# Side-chain recognition between a minibinder and a Knr4/Smi1-like protein

The target was a Knr4/Smi1-like domain-containing protein from Bacillota: MKKFTKIIERFEQNIIRNGLEAKEAKEAFGQAKPDDLNNFTLLYETFAKWSAFYEEKDLENLKSYSIPETIVTFYRNFEPQNLPALGDGIRLLGLEQIKEENASAVPSMFFVKFGLLTVATTIGGNVICLDLNAIKNDEPSVLIADHSFCSYNDDLDVIECVIVPDDIADNYSDDEPIVLTYDLIKSCLPQVADSFSDFLNKLANEEYVDIENEYL

The starting design was a 67-residue minibinder: MPTLRRVYKEVKERIDPNDPDEVEDFIESGGLEELLRAEFGPDELEDNPEAFEQTKQQVEAILLSRR

Predicted complex (target, then binder):
């Protein structure tokens, strides 16, 4: 918790440095509403109810995921609230935005059943996801995905990968659809941070100068 | 019938899909349509015209959503 407080203080200093008042900097992050936080802790149960087209295996996977307590505690105390545009256009989502993004936005909605949770977006519409399958010290690693990485194939009723590195694509014929799996997510999506707090620290220190060109 | 991945690969050989001006010009000039007709071929175009239009719409959505 103390590490997040220091990181948020750095964000507030950056907001003031960009010409906003101290009050606006302090209001950039705040305590989550109790109902929003409760919904956030139940997010995967909610997704399982909304997705009428998930196979039974997908529903079991969805129910197996939970938000780590460290992440819940972060949003309880420091939910992004109407953050100004700073730096390189990375936008941290608040709890309602996280819910909406992961429920209905492409590609975020396709990643949910594989244990990815989008918590930030970039200026180009790309998504920054927590990988709930890769938890160390109660924090997930952080990945970035091209907004066009995958698409729903209505005829085959599958999510197919569109943007795949050449060394992976060479294992398939050009006419063979590559169906999205977690193994493909791990192989194709770059890691931008070792943990959520590492991501926030790098972001607060302006270490992501051009994240889209560096990683995508 | 071509996959979206194959079509997107062919698009990348012709334009920079991250450049919105090149994307717009490629779509408006008919370049994307020419590419798709070549990838489908005359037999598939005749047999499956609805699939052609669906694929075209999906590729346009991918290219235009990169903003």

The site on the target consisted mostly of loops and strands. It offered nonpolar side chains (V162, I163, I178), polar ones (H147, S148, S151, N153) and many carboxylates, including D154, D155, E160, D174 and D175.

Every structure and binding effect described here was computed rather than measured. Each trial was compared with the current lead, initially the starting design, which could not be placed reliably on the target.

## Trial 1: M1W/L4N

Within the binder, M1W/L4N decreased predicted affinity for the target. It put a bulky indole at the N terminus and a polar amide in place of a helix 1 leucine. Neither design had a dependable pose from which to read a cause.

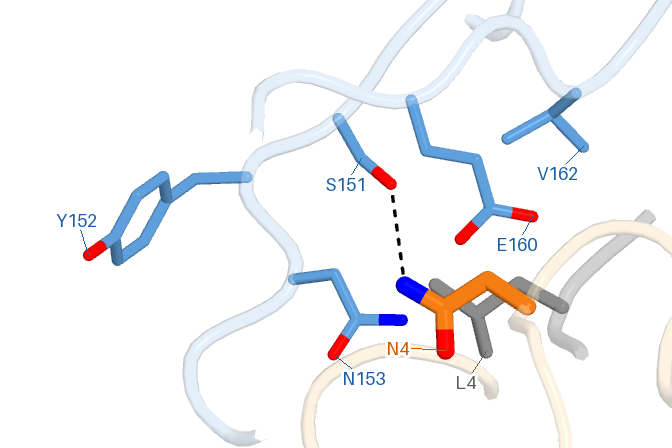
Binder mutation L4N is shown near target S151, Y152, N153, E160 and V162, with the old side chain gray, the new one orange and target residues blue. Dashes in these pictures mark polar contacts in a single prediction; only those that persist from model to model count as bonds in the text.

## Trial 2: I62S/R66N

In predicted binding, I62S/R66N made the binder inferior to the current lead. Helix 5 lost a branched hydrocarbon and the C-terminal loop a positive charge, but the binder's placement remained too uncertain to identify their partners.

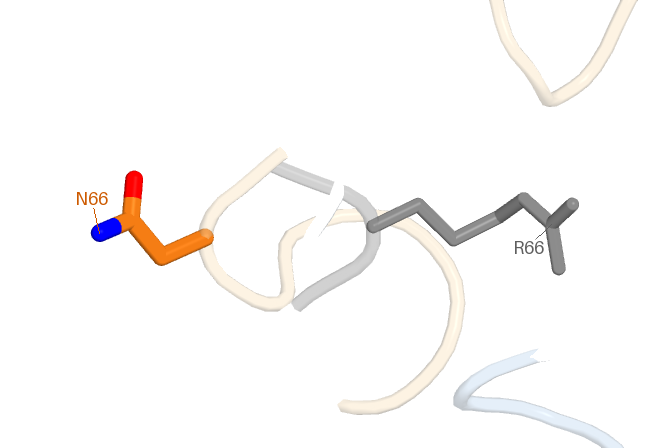
R66N is shown with the old binder laid onto the new pose and no target residue near enough to draw.

## Trial 3: Q58F/R66N

Q58F/R66N weakened modelled binding. An aromatic ring replaced an amide in helix 5, again without a trustworthy pose. R66N had now appeared in two unfavorable pairs, though it was never tested alone.

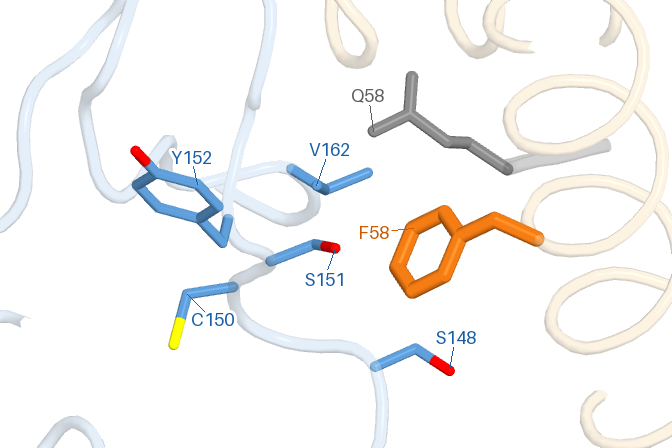
Q58F is shown near target S148, C150, S151, Y152 and V162.

## Trial 4: T3S/L4Q

Following T3S/L4Q, the target was expected to be bound less well than by the current lead. As in trial 1, an amide at binder position 4 accompanied a loss, but the second mutation and the unresolved pose left the cause open.

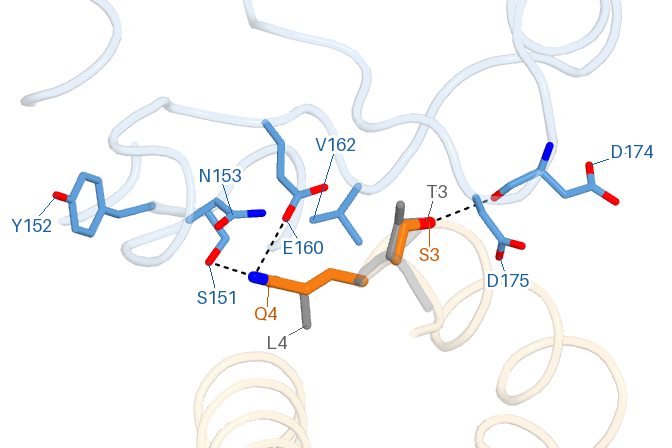
T3S/L4Q is shown near target N153, E160, V162, D174 and D175.

## Trial 5: I62W/R66Y

The I62W/R66Y change lowered the binder's computed affinity. Large aromatic groups in helix 5 and the following loop offered more surface for burial, yet no well-defined complex emerged.

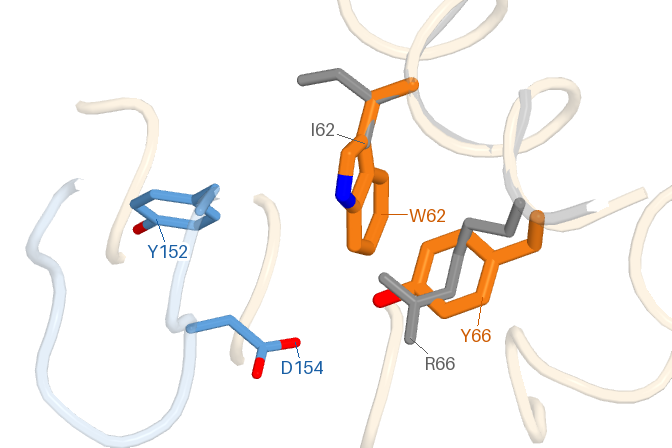
I62W/R66Y is shown near target Y152 and D154, with the old binder laid onto the new pose.

## Trial 6: R6K/Q54G

R6K/Q54G left predicted binding about on par with the current lead and was not retained. It preserved a positive charge in helix 1 and removed a side chain from helix 5. The binding geometry stayed uncertain.

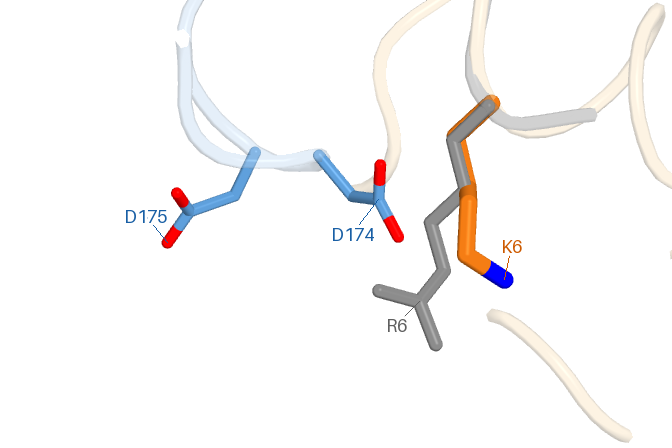
R6K is shown near target D174 and D175.

## Trial 7: R5H/I62E

R5H/I62E weakened predicted binding. Helix 1 exchanged arginine for a shorter, mostly neutral histidine, while helix 5 gained a carboxylate. The more negative charge may have suited the acidic site poorly, although no reliable pose supported that inference.

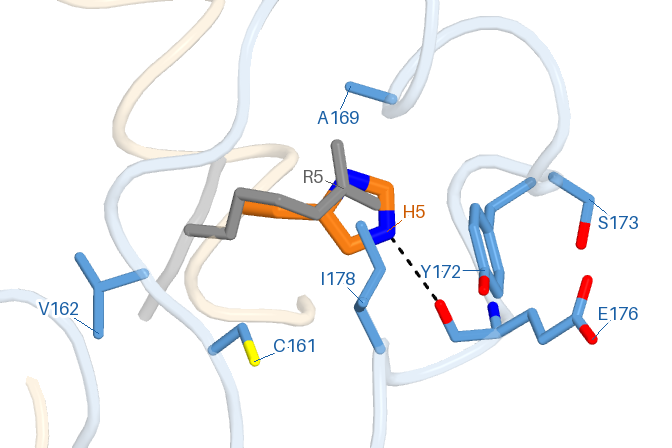
R5H is shown near target V162, A169, Y172, S173, E176 and I178.

## Trial 8: P2H/T3N

After P2H/T3N, the target was predicted to be held less tightly. Removing proline and branched threonine could have loosened the binder's N-terminal loop, but contacts could not be assigned. The starting design remained the current lead.

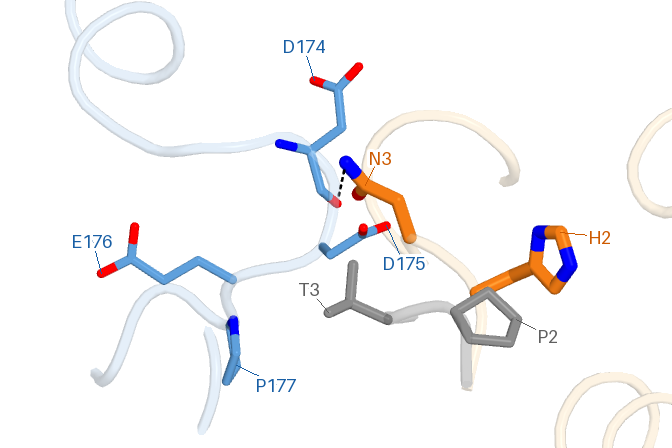
P2H/T3N is shown near target D174, D175, E176 and P177.

## Trial 9: L4Y/Q54R

L4Y/Q54R increased the binder's predicted affinity, and this variant became the current lead. A credible pose now appeared. In helix 1, binder Y4 lay against target V162 and hydrogen-bonded to the backbone of target C161. In helix 5, binder R54 rested on and hydrogen-bonded to target N153, and formed salt bridges with target D154 and D155.

Tyrosine combines a packing surface with a hydroxyl that leucine lacks, and arginine complements carboxylates. Either mutation, or both, could have produced the gain.

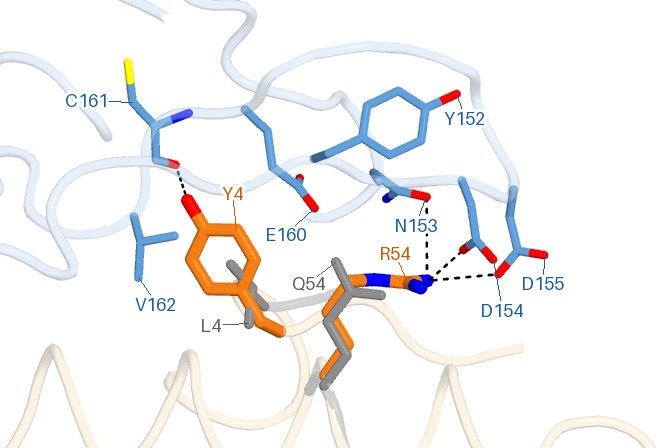
L4Y/Q54R is shown near target N153, D154, D155, C161 and V162, with the old binder laid onto the new pose.

## Trial 10: R5F/K9I

In modelled binding, R5F/K9I made the binder far inferior to the current lead. Binder R5 had hydrogen-bonded to the target backbone at A169, Y172 and S173 while leaning on Y172 and I178. Binder K9, also in helix 1, had formed a salt bridge with target D174. Hydrocarbon side chains could supply neither kind of polar contact, which probably explained why the pose became uncertain.

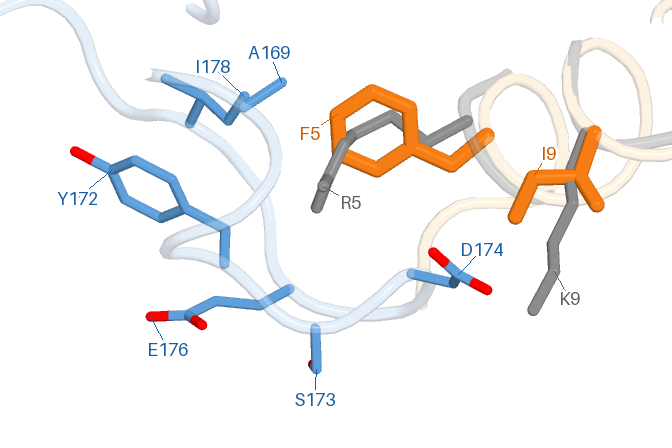
R5F/K9I is shown near target A169, Y172, S173, D174 and I178, with the variant laid onto the earlier pose.

## Trial 11: N18K/Q58D

N18K/Q58D greatly strengthened predicted binding and was carried forward. Binder loop residue N18 had lacked a steady partner, and K18 only grazed target D146 and L216. In helix 5, binder Q58 had hydrogen-bonded to target S151 and E160 and touched V162, whereas D58 sat near the like charge of target D154.

These local contacts did not explain the gain, but the pose also shifted. Binder Y4 left target C161 and V162 to rest on N153 and form a hydrogen bond from its own backbone to target E160. Binder T3 met target P177, and binder R5 lost its bond to target A169. The new seating may have been the benefit, though neither mutation could be credited alone.

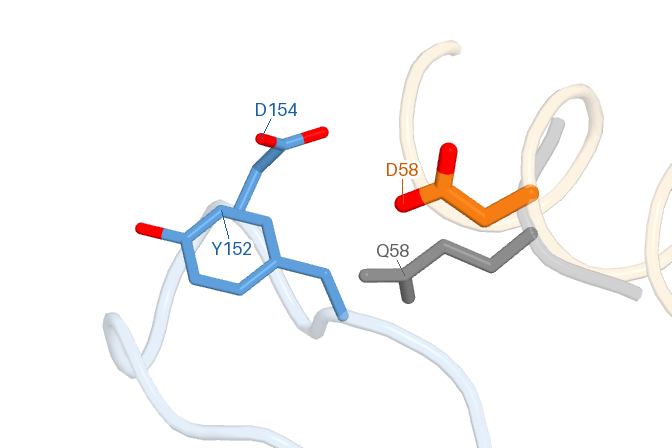
Q58D is shown near target Y152 and D154, with the old binder laid onto the new pose.

## Trial 12: Y4L/Y8I

Following Y4L/Y8I, the target was expected to be bound far less well. In helix 1, binder L4 kept the contacts with target E160 but lost N153. Binder Y8 had spanned target S148, V162 and I163, of which I8 reached only V162. Hydrogen bonds from binder I62 and S65 to target S148 and G124, respectively, also vanished, suggesting that one or both rings helped seat distant parts of the binder.

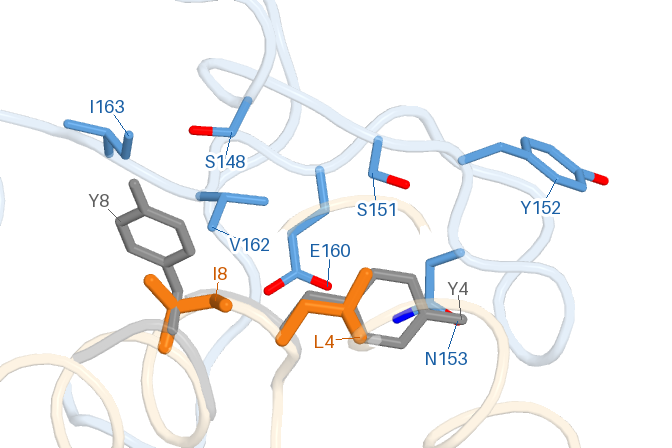
Y4L/Y8I is shown near target S148, N153, E160, V162 and I163.

## Trial 13: Y8R/L64F

The Y8R/L64F change sharply decreased computed affinity, and the pose was no longer dependable. Binder loop residue L64 had merely brushed target H147, whereas binder Y8 had covered a largely nonpolar patch. Replacing that ring with a charge was the likelier cause, although the pair was not separated.

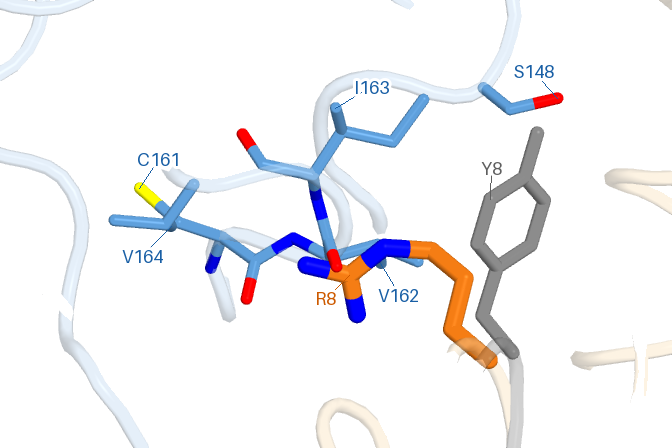
Y8R is shown near target S148, V162 and I163, with the variant laid onto the earlier pose.

## Trial 14: E44L

In predicted binding, E44L left the binder roughly level with the current lead and was not kept. Neither side chain at this helix 4 position engaged the target steadily, which presumably made the lost charge unimportant.

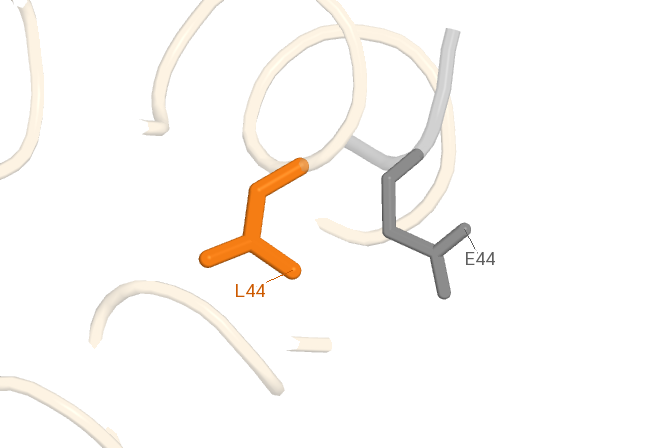
E44L is shown with no target residue close enough to draw.

## Trial 15: I62Y

I62Y severely weakened modelled binding. In helix 5, binder I62 had nestled against target S148, S151 and V162, with its backbone hydrogen-bonded to S148. The tyrosine variant could not be placed with confidence. A need for compact hydrophobic bulk would fit both this result and the earlier paired losses with serine, tryptophan and glutamate.

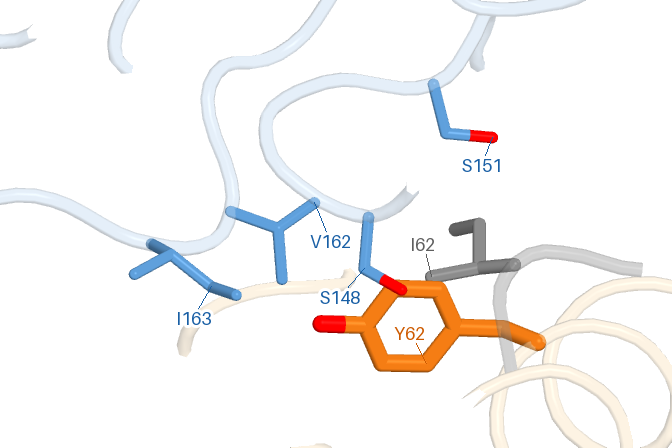
I62Y is shown near target S148, S151, V162 and I163.

## Trial 16: S65Y

Following S65Y, the target was predicted to be bound better, and the variant became the current lead. In the binder's C-terminal loop, S65 had hydrogen-bonded to the backbone of target G124. Y65 instead lay against target G124 and H147. Glycine leaves its backbone accessible to a flat ring, and the broader packing apparently outweighed the lost bond.

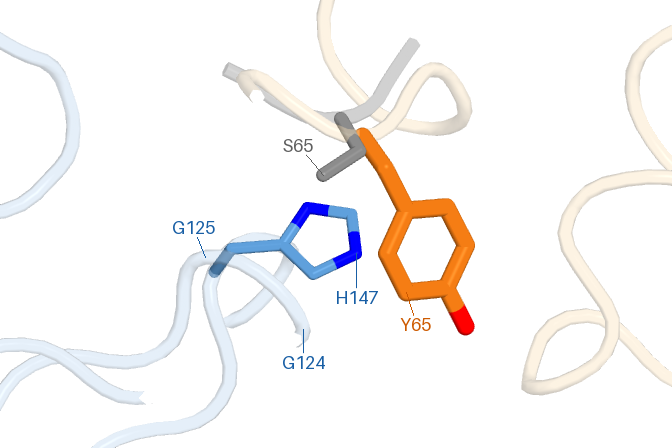
S65Y is shown near target G124, G125 and H147.

## Trial 17: M1L

Within the binder, M1L greatly decreased predicted affinity. Both versions of this terminal loop residue touched target D155. Elsewhere, binder R6 gained packing with target D174 and a salt bridge with D175, while binder Y8 lost contact with target S148. These modest changes did not explain so large a loss.

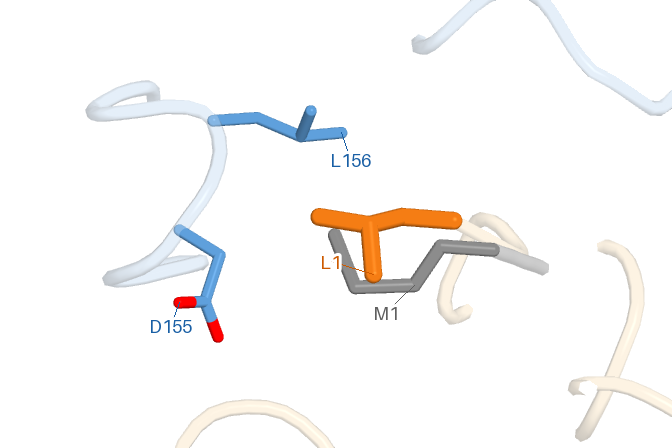
M1L is shown near target D155 and L156.

## The resulting design

The best design came from trial 16 and carried L4Y/N18K/Q54R/Q58D/S65Y. Its predicted binding was far better than that of the start, and its interface was modelled with confidence.

Its sequence was: MPTYRRVYKEVKERIDPKDPDEVEDFIESGGLEELLRAEFGPDELEDNPEAFERTKQDVEAILLYRR

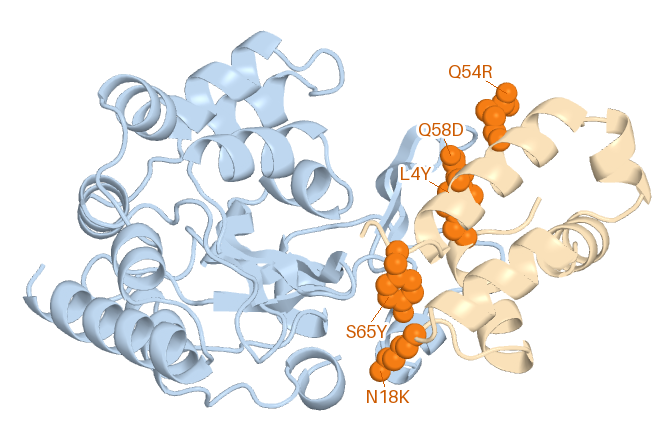
The final complex is shown with the target pale blue, the binder pale orange and side chains that differ from the start as orange spheres.

## What this target wants from a binder

The predictions favored an interface carried by binder helices 1 and 5 and their adjoining loops. Tyrosines suited binder position 4, against target N153 and E160; position 8, against target S148, V162 and I163; and position 65, against target G124 and H147. Binder position 62 favored compact, hydrophobic isoleucine.

They also favored basic side chains with specific partners. In the final model, binder R5 hydrogen-bonded to the target backbone at S173 and E176 and lay along V162 and I178. Binder R6, R54 and R66 paired with target D174, D155 and E101, respectively, while binder T3 and K18 bonded to the backbones of target D174 and L216. Binder D58 was supported only in combination with K18.

The predictions argued against replacing binder M1, even with leucine, and against an aromatic ring at position 62. Paired mutations further cautioned against amides at binder position 4, loss of the ring at position 8, and hydrocarbons in place of R5 and K9.